User: The target is an acyl carrier protein from Streptomyces: MPHYRAKEDHREMQPMSDCYEALAYQLTHSFSIPRKKITPSATLDDVGLDSLGVVELFLSLQEIWGIPLDEGQVTPSLTIAQTATLIEKQLTAARGDTAP
The starting nanobody, numbered sequentially along the chain, is: QVQLQESGGGLVMTGGSLRLSCAVSGRTYLKYDVAWFRQAPGKEREFVSGMLWVRGTTYSADSVKDRFTISRDKTKNTVYLQMNSLKPEDTAVYYCAAAFPFLPDSITDPEDMKYWGQGTQVTVSS

Co-folded model of the target and the binder:
Amino acid sequence: MPHYRAKEDHREMQPMSDCYEALAYQLTHSFSIPRKKITPSATLDDVGLDSLGVVELFLSLQEIWGIPLDEGQVTPSLTIAQTATLIEKQLTAARGDTAP
Amino acid sequence: QVQLQESGGGLVMTGGSLRLSCAVSGRTYLKYDVAWFRQAPGKEREFVSGMLWVRGTTYSADSVKDRFTISRDKTKNTVYLQMNSLKPEDTAVYYCAAAFPFLPDSITDPEDMKYWGQGTQVTVSS
């Protein structure tokens, strides 16, 4: 379970993935979070998701994005980058048939 | 980055059929929603038919819904558009496009598409 909180994680040349961009898009359009608040190091709590908002995000990830997630894997303390990484790992691990 | 490659276009007589394919390649771990658009000379690009990947729900423009069927092969990351009973007014360049998965109303507007194919020409003659 990664605990990324450092401002400098983006300098490890981790590009903004489609998962990150899609997550940012959903946060802005479905949760009305200003795009400028959405940075890789910000936590879900930092951008304004309370416990209810995190549950709504979790359900959306399962239903709309088709991600098999266990309850509790998405928490307010995850950064946006960590959440995107979790999404990507679940998509690639659970399907087995995903080709890049 | 994701790439979309259309195929299956060509010349067909009125009343004929064509099957277009859209192969999705690259970093495809997201389950993108896919839609077909078309653009005739001098006209704006218009929605033809689309599919929400996860739920399998399909949408089609009224002008084609009785004649065109969208489908996919999940194992090949390929989406198909079966076009039956073709008319001269179906003549256009057909594009497949992919959108990030979220609420369903995003697949009919070309400005909401993240990735586009290069297009395949469909010409329906008398």

Model: Every structure and binding effect here is a computed estimate, presumably reasonable but not measured.

User: Explain what Y29F, K31I, R55K and A99S together do to predicted binding.

Model: They impair it, leaving no reliable pose. In the parent, the best design so far, CDR1's Tyr29 hydrogen-bonds to target Glu88 and CDR2's Arg55 pairs with target Glu63. Binder Lys31 and Ala99 make little contact. Phenylalanine lacks tyrosine's hydroxyl, but no single swap can be blamed.

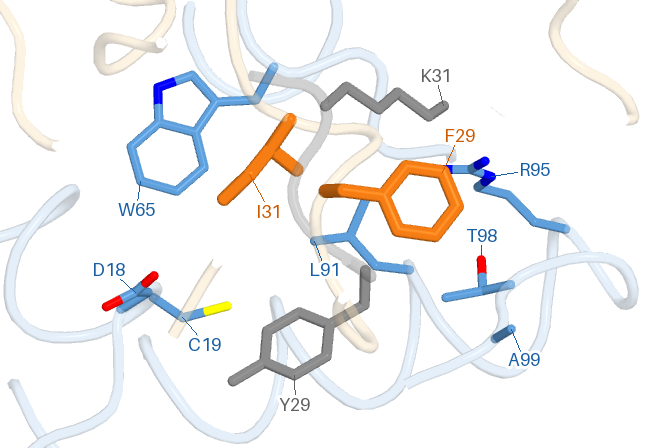
Y29F and K31I are overlaid on the parent's pose near target Trp65 and Leu91, with old side chains gray, new ones orange and target residues blue. The close-ups each come from a single predicted structure, whose polar contacts are dashed; a bond that most other predictions lack is treated as absent in the text.

User: Is the L30Y, Y32F, F102N, Y115W variant predicted to bind more tightly than the parent?

Model: No, far less tightly, and its placement is uncertain. The parent's Leu30, Tyr32 and Tyr115 all touch target Asp18, both tyrosines through hydrogen bonds, while its Phe102 rests on target Tyr25. Removing both hydroxyls may hurt, though the swaps are confounded.

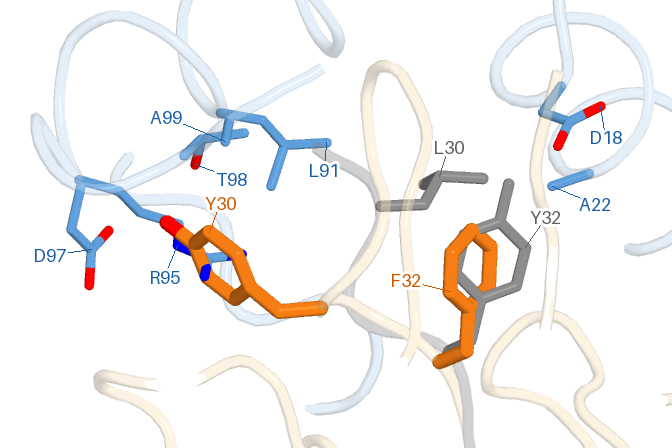
L30Y and Y32F are overlaid on the parent's pose near target Asp18 and Leu91.

User: Judge F100D: does predicted binding drop?

Model: Yes, steeply, and no dependable pose remains. Phe100 in CDR3 lies against Asp18, Glu21 and Ala22 of a target helix. Aspartate probably fails by replacing a nonpolar surface with negative charge beside two acids.

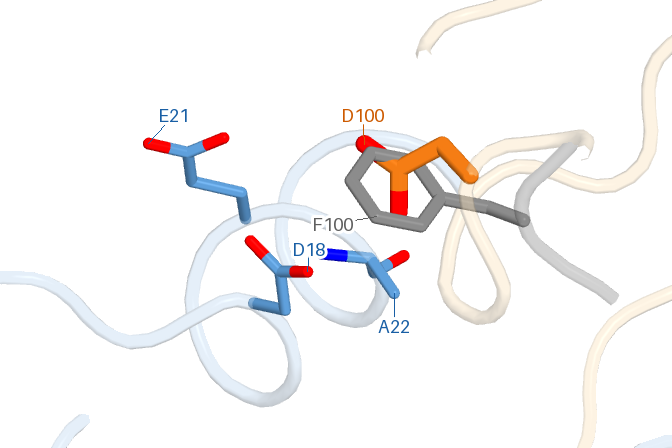
F100D is overlaid on the parent's pose beside target Asp18, Glu21 and Ala22.

User: Is the Y29F, K31V, D33N, F100P variant expected to bind worse than the parent?

Model: Yes, much worse, with no trustworthy pose. It removes the binder's Tyr29 hydroxyl and Phe100 ring, both used at the interface, whereas its Lys31 and Asp33 make little contact. Proline could also distort CDR3, but the cause is unresolved.

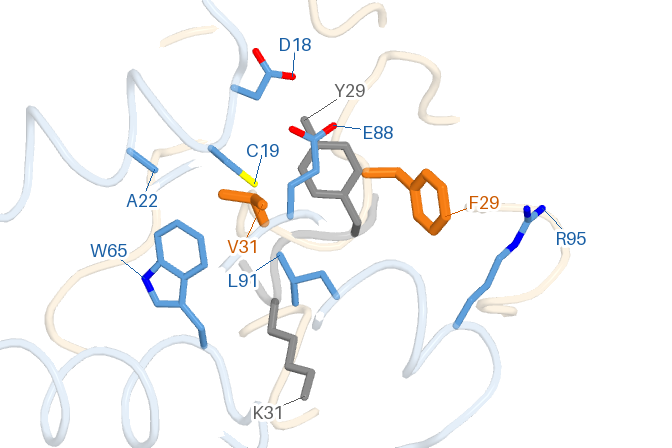
Y29F and K31V appear with target Trp65, Glu88 and Leu91.

User: What do R27Q, K31V, F100A and D112R do to modelled binding?

Model: They impair it severely, and the pose is uncertain. Glutamine cannot keep binder Arg27's salt bridge to target Glu88, and alanine offers little of Phe100's bulk. Either could matter; binder Lys31 and Asp112 only graze the target.

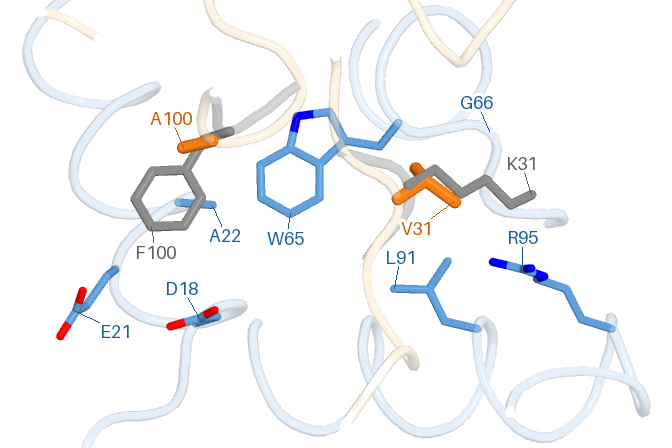
K31V and F100A are overlaid on the parent's pose near target Asp18, Glu21 and Trp65.

User: Does Y29L give tighter predicted binding?

Model: No, about as tight. Binder Tyr29 lies against target Glu88, Leu91 and Thr92; leucine meets Cys19, Glu88 and Leu91. The hydrogen bond and binder Arg27's salt bridge disappear, while CDR3 gains contact with target Tyr25 and Gln26. The hydroxyl looks dispensable, and the parent stays.

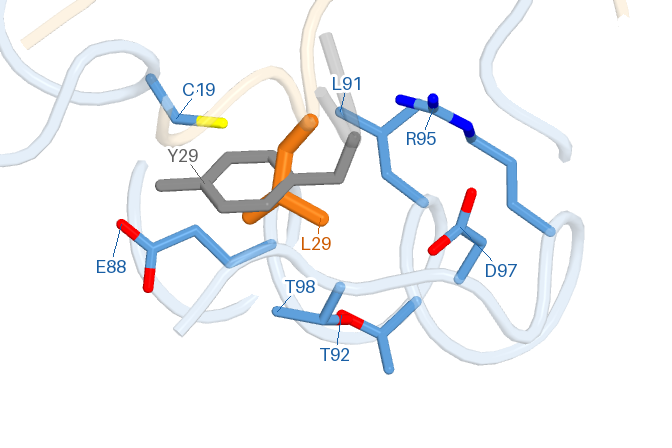
Y29L appears with target Cys19, Glu88, Leu91 and Thr92.

User: Judge K31R, A99S, F102Y and L103G together: does predicted binding fall?

Model: Yes, it falls, without a reliable pose. Of these binder residues, only CDR3's Phe102 makes substantial contact, with target Tyr25. A hydroxyl there or glycine's flexibility next door might unsettle the loop, but neither is isolated.

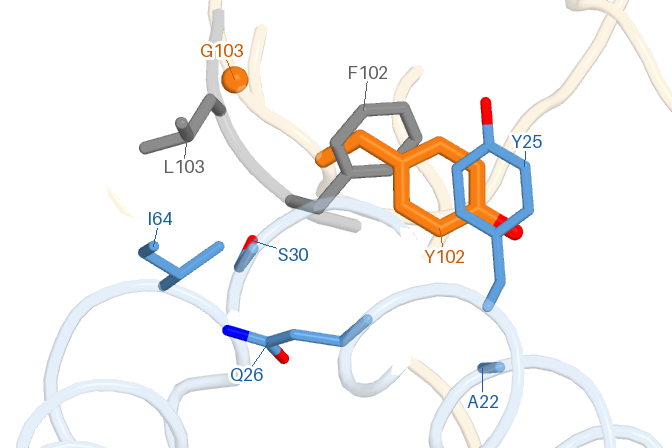
F102Y and L103G are overlaid on the parent's pose near target Tyr25, Gln26 and Ile64.

User: Is G26R worse than the parent in predicted binding?

Model: No, it is roughly equivalent, and is not kept. CDR1's Gly26 has no stable contact, while arginine approaches the like-charged target Arg95. Binder Arg27 and Arg55 lose their salt bridges, suggesting that neither is essential.

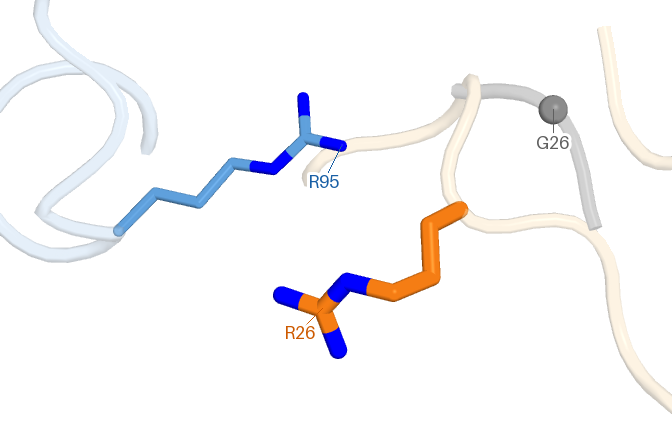
G26R appears near target Arg95, with the parent laid onto the new pose.

User: Explain what L30Y alone does to predicted binding.

Model: It impairs it greatly, leaving the pose uncertain. CDR1's Leu30 nestles among target Asp18, Cys19, Trp65 and Leu91, where a longer, rigid ring probably fits badly. This swap could suffice to explain the earlier loss with L30Y included.

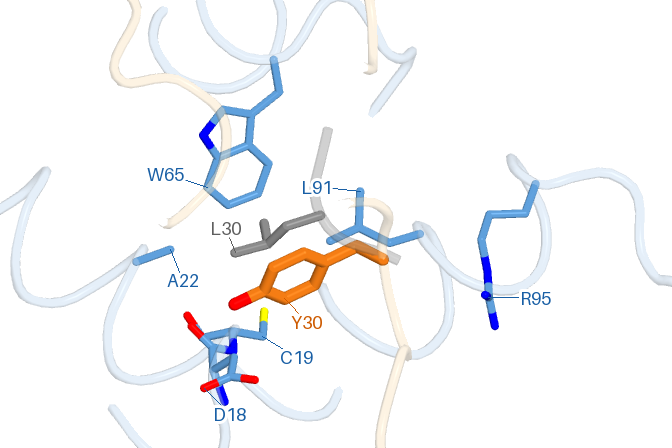
L30Y appears among target Asp18, Cys19, Trp65 and Leu91.

User: Is F102G expected to bind more tightly?

Model: Yes, more tightly, and it becomes the parent. Binder Phe102 rests on target Tyr25, whereas glycine only brushes target Ile64. Binder Leu103 takes over against Tyr25, although Leu30 and Val54 lose some packing. Removing the ring may let CDR3 settle more comfortably.

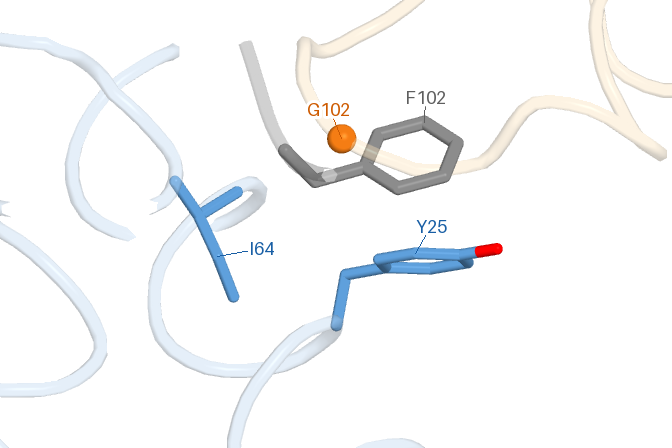
F102G appears with target Tyr25 and Ile64.

User: Judge Y115W on this parent: does modelled binding drop?

Model: Yes, sharply, with no dependable pose. CDR3's Tyr115 both touches and hydrogen-bonds to target Asp18. Tryptophan is larger and places its donor differently, so it probably cannot reproduce that fit.

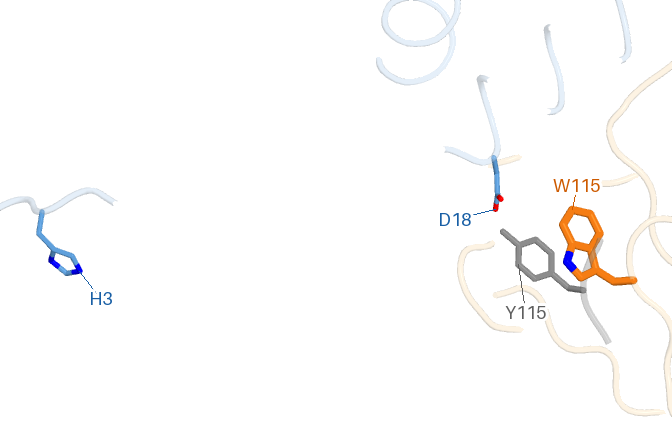
Y115W appears with target His3 and Asp18.

User: Is F100L predicted to bind worse?

Model: No, better, and it is carried forward. Leucine keeps phenylalanine's contacts with target Asp18, Glu21 and Ala22. Meanwhile Asp18 gains packing from binder Tyr32 and a salt bridge from binder Lys114. Given the aspartate, proline and alanine variants, a medium-sized nonpolar side chain seems to suit this spot.

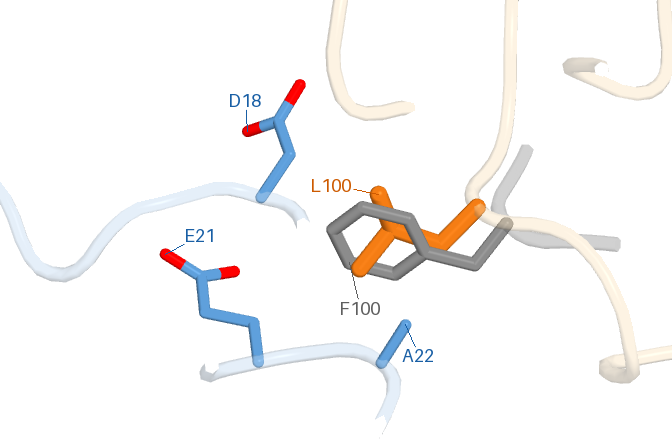
F100L appears with target Asp18, Glu21 and Ala22.

User: What do R27K, D33N, L52N and A99S do to predicted binding?

Model: They enhance it, giving a new parent with a shifted pose. None of the four old residues holds a steady contact, and afterward only Lys27 does, pairing with target Glu88. Binder Gln1 reaches target Asp18. Binder Leu30 trades its packing for a backbone hydrogen bond to target Trp65, and binder Lys31 loses its bond to target Gly66. No swap can take sole credit.

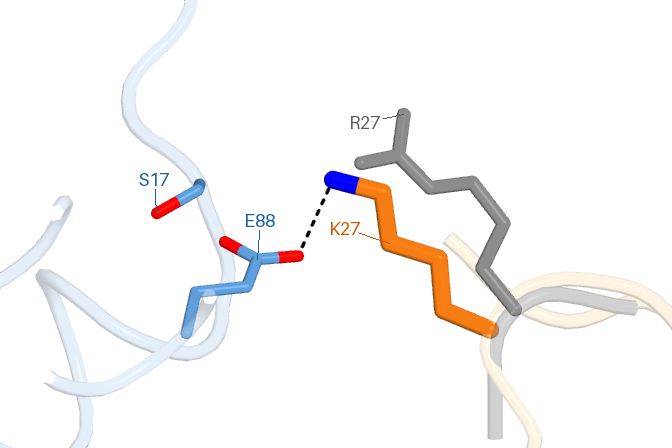
R27K appears with target Ser17 and Glu88.

User: Does the L30Y, K31R, Y32I, L103F variant bind more tightly in the prediction?

Model: No, far less tightly, and it cannot be placed reliably. The parent's Leu30 and Lys31 hydrogen-bond to target Trp65, its Tyr32 bonds to Asp18, and its Leu103 meets Tyr25. L30Y is a suspect from before, but isoleucine also removes Tyr32's hydroxyl.

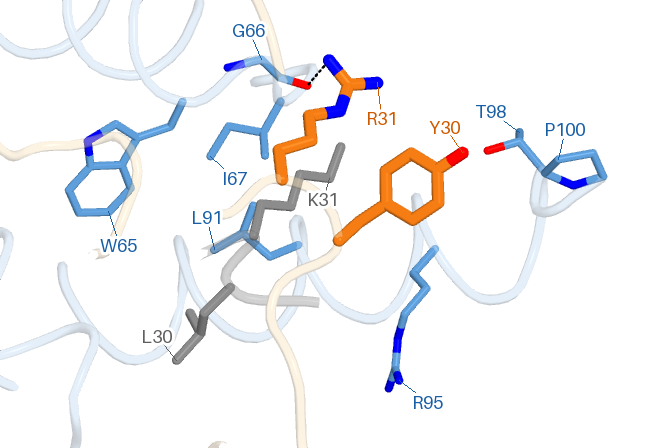
K31R and L30Y appear near target Trp65, Gly66 and Leu91.

User: Judge P101F: does expected binding decline?

Model: Yes, greatly. CDR3's Pro101 sits against target Ile64 and Trp65, while phenylalanine meets Ala22 and Trp65 in a shifted pose. Binder Leu30 loses its backbone hydrogen bond, although binder Lys114 gains a salt bridge to target Glu21. Proline's compact, rigid ring probably shapes the loop for this surface.

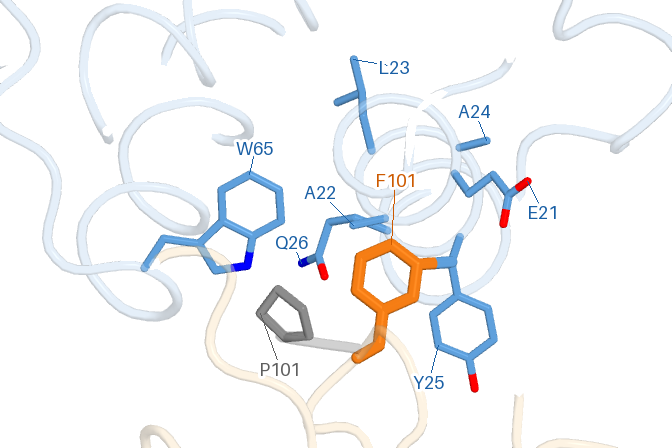
P101F appears near target Ala22, Tyr25 and Trp65.

User: Is the R55S, P101V, G102R, L103F variant a worse predicted binder?

Model: Yes, far worse, with no trustworthy pose. Binder Arg55 has no stable contact by now, but the other swaps alter consecutive CDR3 contacts: Pro101 on target Ile64 and Trp65, Gly102's backbone bond to Gln26, and Leu103 on Tyr25. Added bulk may disrupt this stretch, though individual effects are unknown.

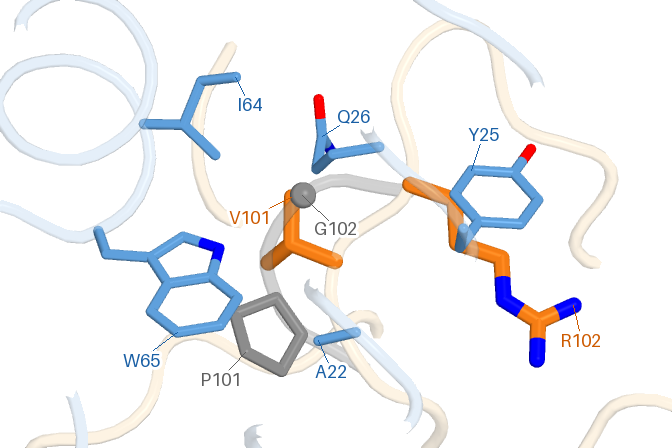
G102R and P101V appear near target Tyr25, Gln26, Ile64 and Trp65.

User: Explain what K27R does to predicted binding.

Model: It impairs it, so lysine stays. Both side chains form a salt bridge from CDR1 to target Glu88, so the contacts do not explain the difference.

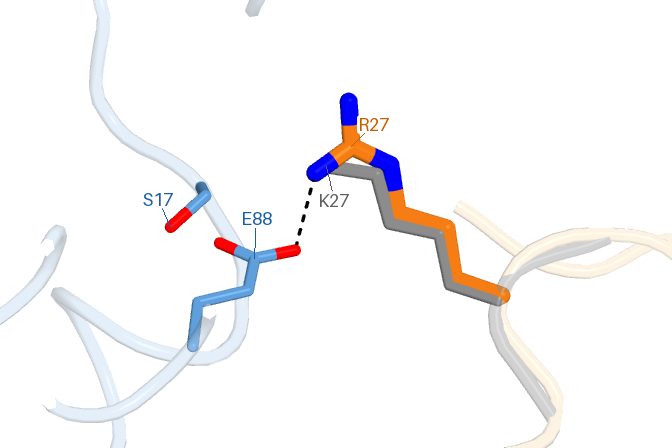
K27R appears with target Ser17 and Glu88, with the parent laid onto the new pose.

User: Which design is best overall?

Model: The one carrying F102G, F100L, R27K, D33N, L52N and A99S has a confidently modelled interface and is predicted to bind far better than the start: QVQLQESGGGLVMTGGSLRLSCAVSGKTYLKYNVAWFRQAPGKEREFVSGMNWVRGTTYSADSVKDRFTISRDKTKNTVYLQMNSLKPEDTAVYYCAASLPGLPDSITDPEDMKYWGQGTQVTVSS

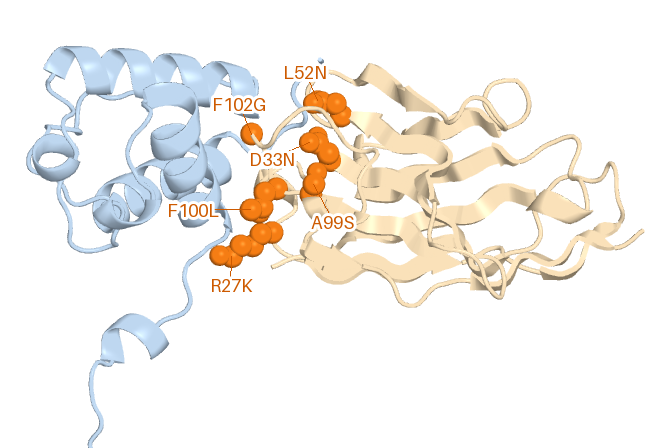
The final complex shows the target pale blue, the binder pale orange and the changed side chains as orange spheres.

User: What does this target want from a binder?

Model: The predictions favor surrounding target Asp18 with hydrogen-bonding tyrosines at binder positions 32 and 115, a positive Lys114 and a nonpolar Leu100. They favor a compact CDR3, with Pro101 on target Ile64 and Trp65, Gly102 bonding to Gln26 through its backbone, and Leu103 and Pro104 on Tyr25.

In CDR1, Leu30 and Lys31 hydrogen-bond to target Trp65, and lysine is preferred to arginine at 27, opposite target Glu88. Position 29 needs to cover target Glu88 and Leu91, which tyrosine or leucine does comparably on the starting design.

The predictions argue against aspartate at binder position 100 and against larger rings: tyrosine at 30, phenylalanine at 101 and tryptophan at 115.